Client: My target is 2-amino-4-hydroxy-6-hydroxymethyldihydropteridine pyrophosphokinase, a folate biosynthesis enzyme, from Betaproteobacteria. The site lies mainly on two helices and an adjoining loop.

The target sequence is: MRDPVTAYVALGANLGDALQTVLLALDALAMLPGTRVTGRSRLYRTAPYEAQGPDFINAVAQIETRLSAPALLDALQALEQLAGRQRPYVNAPRTLDLDLLIYGQASMSSPRLTLPHPRWHERAFVLRPLADLAPGWVTAEDWARVADQTIGVLPEPPP

My starting design, a 64-residue minibinder, is: QKIDLSDFDGPPILFDAENGDPVKLKAKLKSVKAAEIKQSENFAQVPVEDEDGNPVLALLPRKR

Here is the predicted structure of the unmutated complex.
Amino acid sequence: MRDPVTAYVALGANLGDALQTVLLALDALAMLPGTRVTGRSRLYRTAPYEAQGPDFINAVAQIETRLSAPALLDALQALEQLAGRQRPYVNAPRTLDLDLLIYGQASMSSPRLTLPHPRWHERAFVLRPLADLAPGWVTAEDWARVADQTIGVLPEPPP
Amino acid sequence: QKIDLSDFDGPPILFDAENGDPVKLKAKLKSVKAAEIKQSENFAQVPVEDEDGNPVLALLPRKR
Repeated sequence: MRDPVTAYVALGANLGDALQTVLLALDALAMLPGTRVTGRSRLYRTAPYEAQGPDFINAVAQIETRLSAPALLDALQALEQLAGRQRPYVNAPRTLDLDLLIYGQASMSSPRLTLPHPRWHERAFVLRPLADLAPGWVTAEDWARVADQTIGVLPEPPP
Repeated sequence: QKIDLSDFDGPPILFDAENGDPVKLKAKLKSVKAAEIKQSENFAQVPVEDEDGNPVLALLPRKR
């Protein structure tokens, strides 16, 4: 296995018990081979786009992983499939979204994978939890861009 | 000691045991080494073998 790389994964869910779905996904990330979770953001609640559907629960995880970026992407997709066992039609909503935001210092663009993720700078539900773990990744321009996006932080669960 | 598979929802996610890469083929669970099992509140990572005897890791979600 290769040397560990620090990576950031965005998590989102809005179907069923969305909070539990995100918490289970965080636990699952820690169980990937050669991978450990080194940081977990606070949990955030956001309204869905165009006011359709339940609110989203969002978070970011910081991980150390020995998986390559393509292998990590495969693992994230497998976790999404595990969480959403049914997609009965094209464009059916997913139970869990996992996005690879940043993988070490890699910069790439391919049909399957663009790193850093191309649209994370446009979304408060990524920027706020990412800044919990790595504030140096978020610029003043980023904060200004998302200033009008409504987002709330969830209270932390009791011990 | 053997892990009790009835405590887990199927199917597992499978990984190559040497490099950790996800694998898509289903593996028959031929053996379990309880001393090497990694567990959390909601998951277990279990070393197994595929049909050809290649070592794989199975990530198993617990029943909720």

How do they fit together?

Consultant: All the structures and binding effects here come from calculation, not experiment. The binder's Phe43 and Leu59 rest against target Met31, while its Phe15 and Leu57 meet target Pro33 in the loop. On the other helix, binder Ile13 and Pro22 cover a stretch from Ala71 to Leu82. Binder Ser40 and Asn42 hydrogen-bond to target Asp27, and binder Lys38 and Gln45 to the target's backbone. Each variant is compared with the incumbent, the best design so far.

Client: What happens with G10Q and F43L together?

Consultant: The predicted effect is strongly negative. Binder Gly10, in a loop, has no lasting target contact, whereas Phe43, on a strand, lies against target Asp27, Ala28 and Met31. The variant cannot be placed reliably on the target. Losing the ring is the likelier cause, though this pair alone cannot establish that.

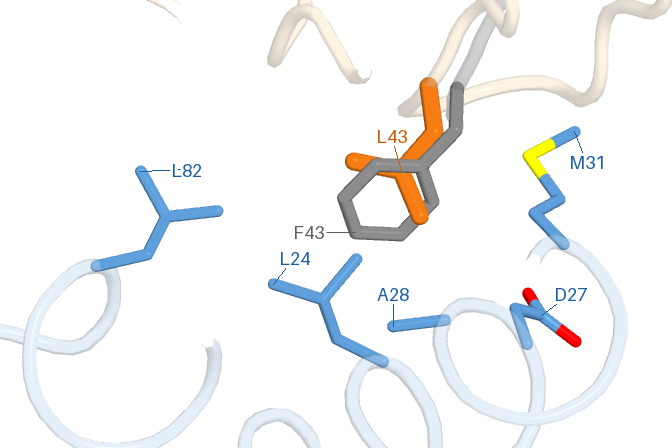
F43L near target Leu24, Asp27, Ala28, Met31 and Leu82, with the old side chain gray, the new one orange and the target's residues blue. The close-ups each come from a single predicted structure, whose polar contacts are dashed; the text follows the consensus of the predictions, so the two can differ.

Client: And K38Q with Q45E?

Consultant: That variant comes out far behind in the prediction. Binder Lys38 normally touches target Met31 and hydrogen-bonds to the backbone of Ala30, while binder Gln45 bonds to the backbone of Met31. With both mutated, no dependable binding arrangement emerges. Shifting toward negative charge may be unfavorable beside backbone carbonyls, but either mutation could be responsible.

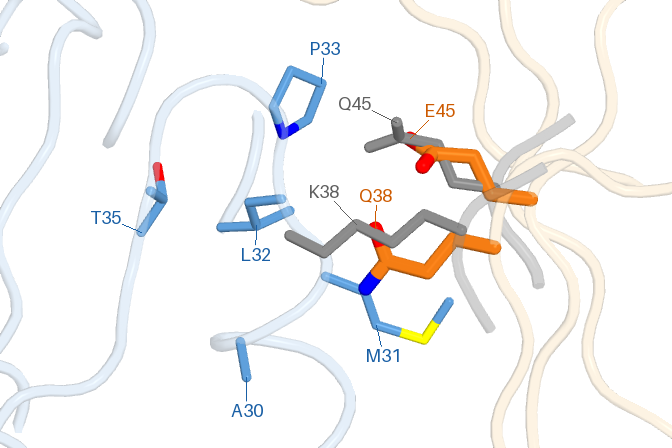
K38Q and Q45E beside target Ala30, Met31, Leu32, Pro33 and Thr35.

Client: What about L57Y?

Consultant: It is predicted to weaken binding. Binder Leu57 reaches from a strand to target Pro33, and with tyrosine the binder's placement becomes uncertain. A longer, rigid side chain with a polar tip may fit the small nonpolar proline ring less well.

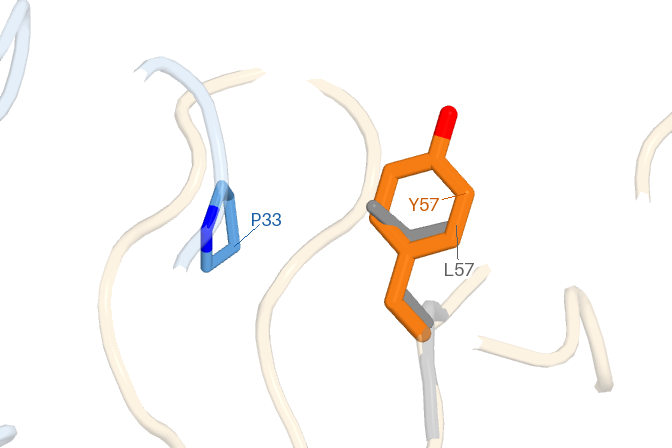
L57Y next to target Pro33.

Client: How does F43Y fare?

Consultant: The predicted effect is about neutral, so the incumbent stays. Binder Tyr43 keeps the phenylalanine's packing against target Asp27, Ala28 and Met31 and adds a hydrogen bond to the backbone of Leu24. That bond may only repay the cost of stripping water from the hydroxyl.

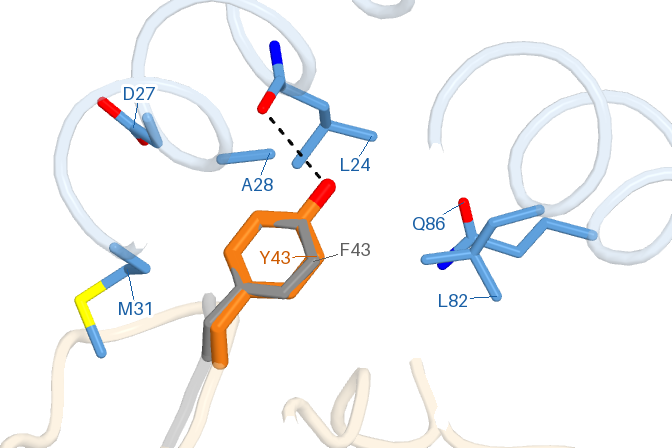
F43Y among target Leu24, Asp27, Ala28, Met31, Leu82 and Gln86.

Client: And F43L by itself?

Consultant: The modelled interface deteriorates sharply. Where phenylalanine covers target Asp27, Ala28 and Met31, leucine leaves no trustworthy complex, even without G10Q. Since tyrosine is tolerated, I infer that this patch of helix needs a broad aromatic face, and that being hydrophobic is not enough.

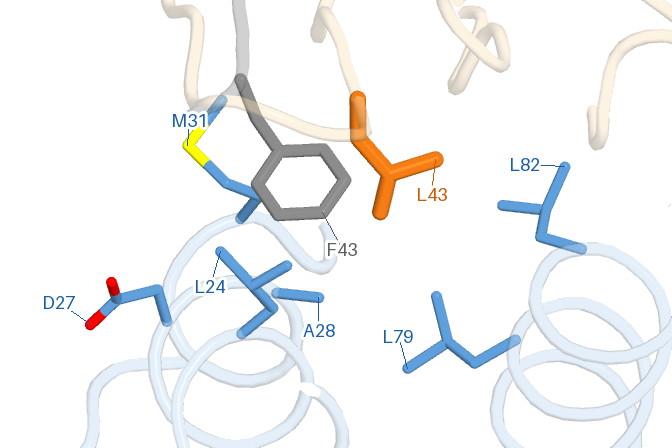
F43L with target Leu24, Asp27, Ala28, Met31, Leu79 and Leu82.

Client: What does Q45L do?

Consultant: It is predicted to strengthen binding, and this variant becomes the incumbent. The binder's strand position gives up a hydrogen bond to the backbone of target Met31 and instead packs against Pro33. Binder Lys38 also gains hydrogen bonds to the backbone of target Leu32 and Thr35. Leucine plausibly suits the nonpolar proline ring, and it may help the nearby lysine settle.

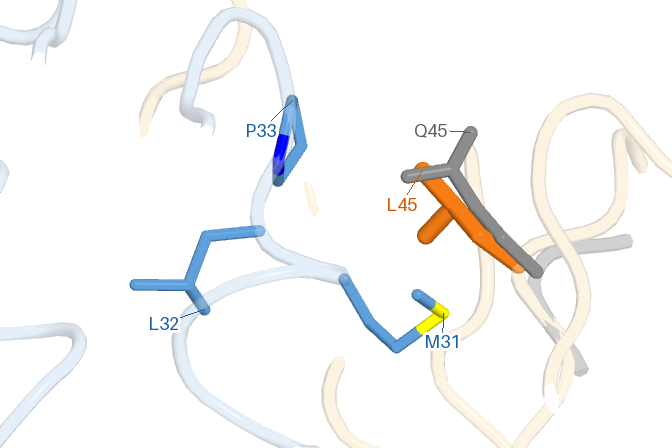
Q45L beside target Met31, Leu32 and Pro33.

Client: With Leu45 carried forward, what about Q39L?

Consultant: It comes out roughly level in the prediction and is not kept. Either residue at this binder loop position only grazes target Met31. Elsewhere, binder Pro11 gains contact with target Arg85, and the backbone of binder Asn42 bonds to target Asp27, but binder Lys38 loses its bonds to the target backbone at Ala30, Leu32 and Thr35. The gains and losses may cancel.

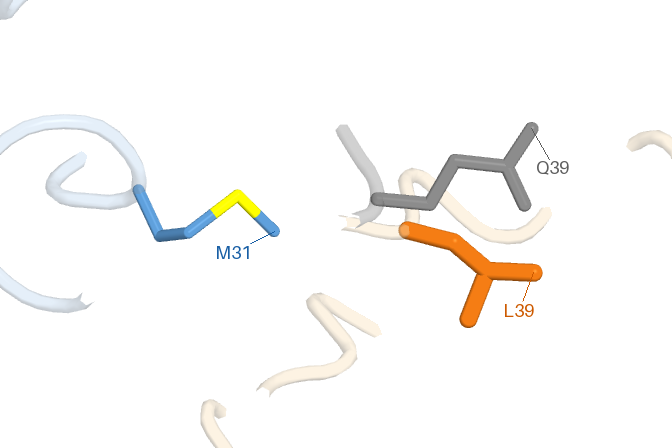
Q39L near target Met31.

Client: How about G20A with L45S?

Consultant: That pair is predicted to weaken binding greatly. Binder Gly20, in a loop, only brushes target Met1, Pro33 and Leu67, while binder Leu45 sits against Pro33. The variant has no clear docking position. Serine probably gives up the leucine's nonpolar packing, although replacing glycine could also strain the loop.

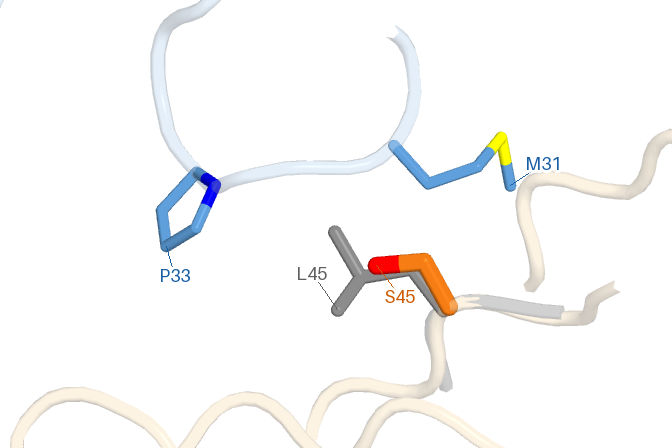
L45S alongside target Met31 and Pro33.

Client: What comes of I13W?

Consultant: It falls far behind in the prediction. Binder Ile13 extends from a strand to target Ala78, Leu79 and Leu82, and tryptophan yields no convincing fit. Its large double ring is probably too bulky for the space between strand and helix.

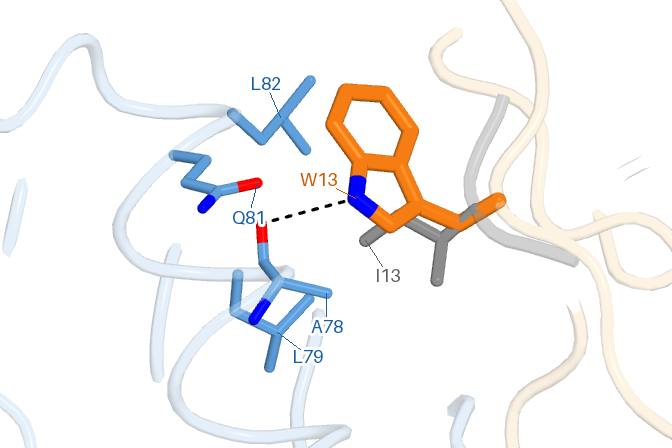
I13W by target Ala78, Leu79, Gln81 and Leu82.

Client: And I13L combined with P22K?

Consultant: The predicted effect is heavily negative. In the incumbent, binder Ile13 meets target Ala78, Leu79 and Leu82, and loop residue Pro22 meets target Ala71, Asp74 and Ala75. The variant's position is too uncertain to assign contacts. Leucine branches differently, and lysine brings length and charge to a partly nonpolar patch, so either might disturb the fit.

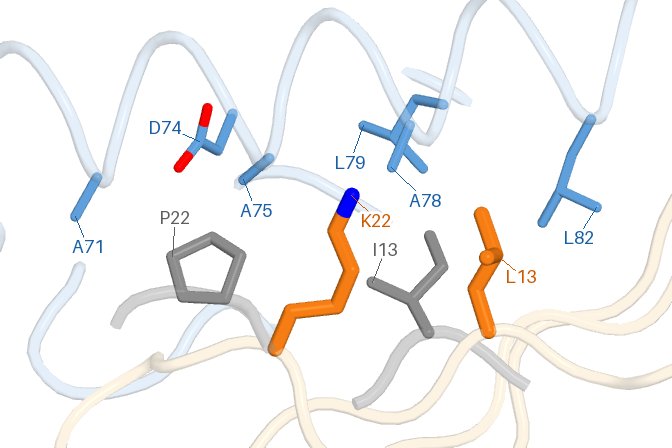
I13L and P22K along target Ala71, Asp74, Ala75, Ala78, Leu79 and Leu82.

Client: What is the outcome for N42M?

Consultant: The modelled interface deteriorates severely. Binder Asn42, in a loop, touches target Leu24 and hydrogen-bonds to Asp27, while the methionine variant finds no well-defined place on the target. Methionine's side chain cannot donate a hydrogen bond, which suggests that the aspartate needs a polar partner here.

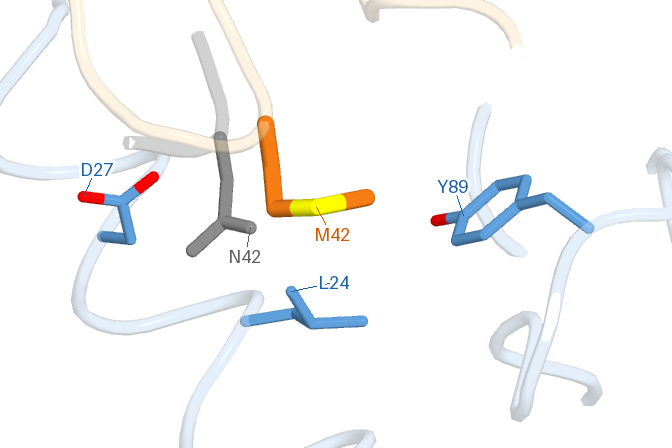
N42M near target Leu24, Asp27 and Tyr89.

Client: What about P22V with K33T?

Consultant: This variant comes out ahead in the prediction, and both mutations join Q45L in the incumbent. Binder Val22 keeps the proline's contact with target Asp74 and Ala75 but not Ala71, and binder Pro61 loses contact with target Leu82. Binder position 33, on a strand, has no persistent target contact as lysine or threonine. The contacts do not explain the gain, and neither mutation can be credited alone.

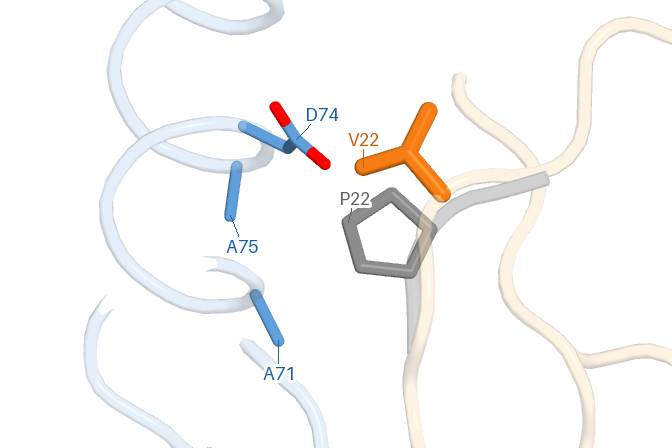
P22V beside target Ala71, Asp74 and Ala75.

Client: How do S40N and L59K fare together?

Consultant: They are predicted to weaken binding substantially. Binder Ser40 hydrogen-bonds to target Asp27, and both it and binder Leu59 lie against target Met31. No reliable complex is predicted after the change. Lysine may bury a charge in a hydrophobic patch, or asparagine may crowd the serine's place in the loop.

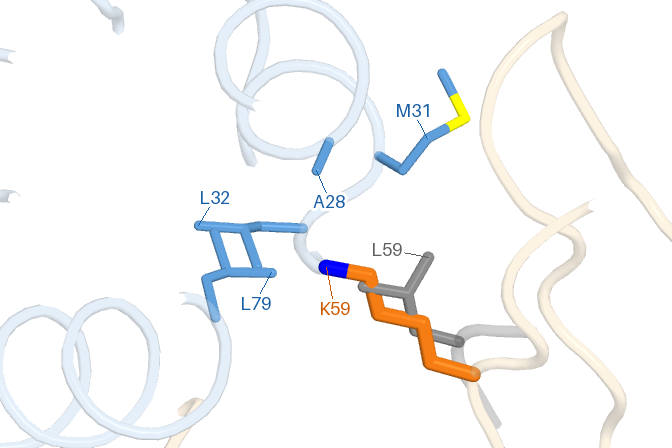
L59K, with the variant laid onto the earlier design's pose, near target Ala28, Met31, Leu32 and Leu79.

Client: And I13M?

Consultant: It comes out behind in the prediction. Binder Met13 still reaches target Ala78, Leu79 and Leu82, but binder Ser40 no longer packs against target Met31. Taken with the tryptophan result, this suggests that compact, branched isoleucine fits best. A flexible methionine can touch the same residues without filling the space as well.

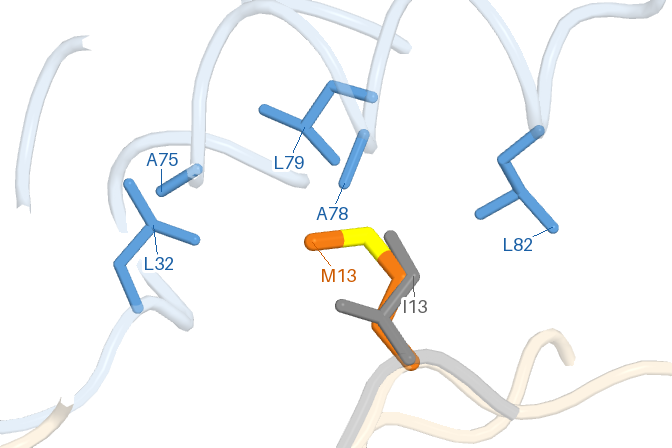
I13M among target Leu32, Ala75, Ala78, Leu79 and Leu82.

Client: What happens with N42D and L59A?

Consultant: The predicted effect is large and negative. The incumbent's Asn42 bonds to target Asp27 and its Leu59 rests on target Met31, whereas the variant has no credible bound position. Aspartate would put one negative charge beside another, and alanine would remove much of the packing surface. Either or both could account for the loss.

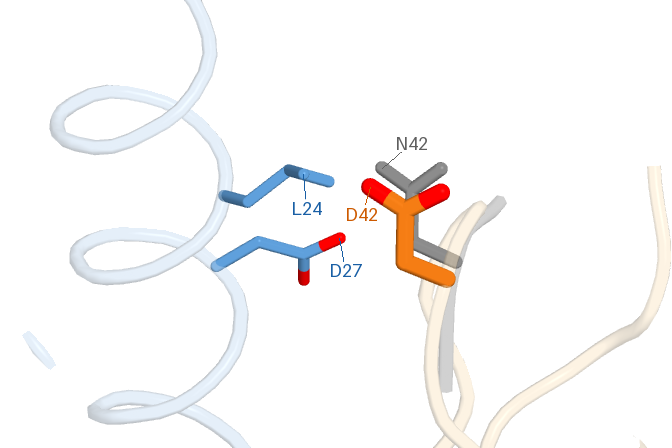
N42D, with the variant superimposed on the earlier design's pose, beside target Leu24 and Asp27.

Client: How about E18R with E41K?

Consultant: Predicted binding is essentially unchanged, and neither is kept. Binder position 18 hydrogen-bonds to target Met1 backbone to backbone with either side chain, and binder position 41 only skims target Asp27 before and after. These loop positions probably tolerate charge reversal because their side chains do little at the interface.

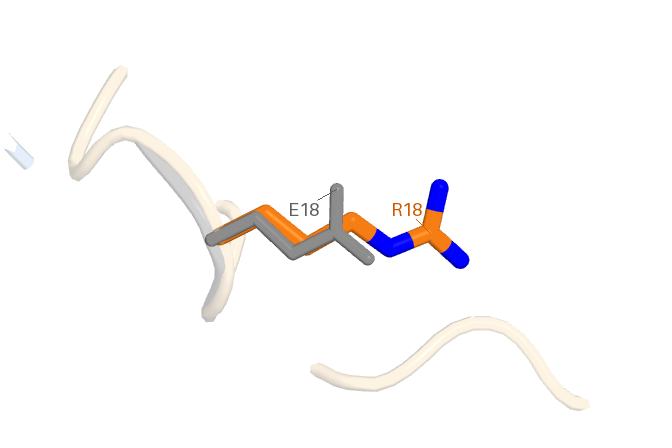
E18R, with no target residue close enough to be drawn.

Client: And L25G with A35P?

Consultant: The modelled interface improves, and this variant becomes the incumbent. Both positions lie in binder loops and make no sustained target contact before or after, so contacts offer no explanation. Glycine permits unusual backbone angles and proline restricts them, so the pair might favor a suitable binder shape, but that is conjecture.

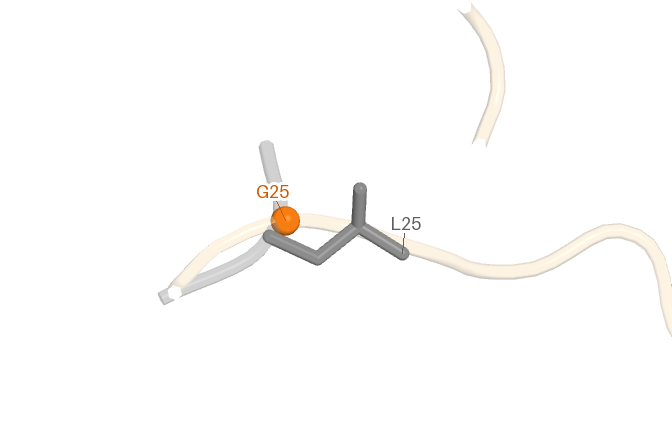
L25G, with no target residue near enough to appear.

Client: Which design is best overall?

Consultant: The one carrying P22V, L25G, K33T, A35P and Q45L, which comes out far ahead of the starting design in the prediction and has a confidently modelled interface.

Its sequence is: QKIDLSDFDGPPILFDAENGDVVKGKAKLKSVTAPEIKQSENFALVPVEDEDGNPVLALLPRKR

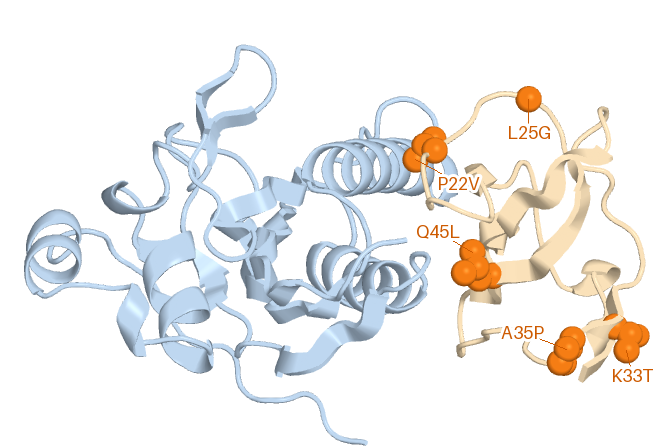
The whole final complex, with the target pale blue, the binder pale orange and the side chains that differ from the start as orange spheres.

Client: So what does this target want from a binder?

Consultant: The predictions favor closely fitted nonpolar side chains. That means an aromatic ring at binder position 43 over target Asp27, Ala28 and Met31, isoleucine at binder position 13 against target Ala78, Leu79 and Leu82, and leucines at binder positions 45, 57 and 59 around target Met31 and Pro33. Binder Phe15, never varied, covers target Leu32 and Pro33, while valine or proline serves at binder position 22 against target Asp74 and Ala75.

They also favor keeping hydrogen-bond donors: binder Asn42 and Ser40 for target Asp27, and binder Lys38 for the target backbone at Ala30 and Thr35. The evidence for binder positions 22, 38, 40 and 59 comes only from paired mutations, so it is less certain.

On the binder, the predictions argue against leucine at 43, tryptophan or methionine at 13, tyrosine at 57 and methionine at 42. More tentatively, they disfavor charged or very small side chains at 45 and 59, and an acidic one facing target Asp27.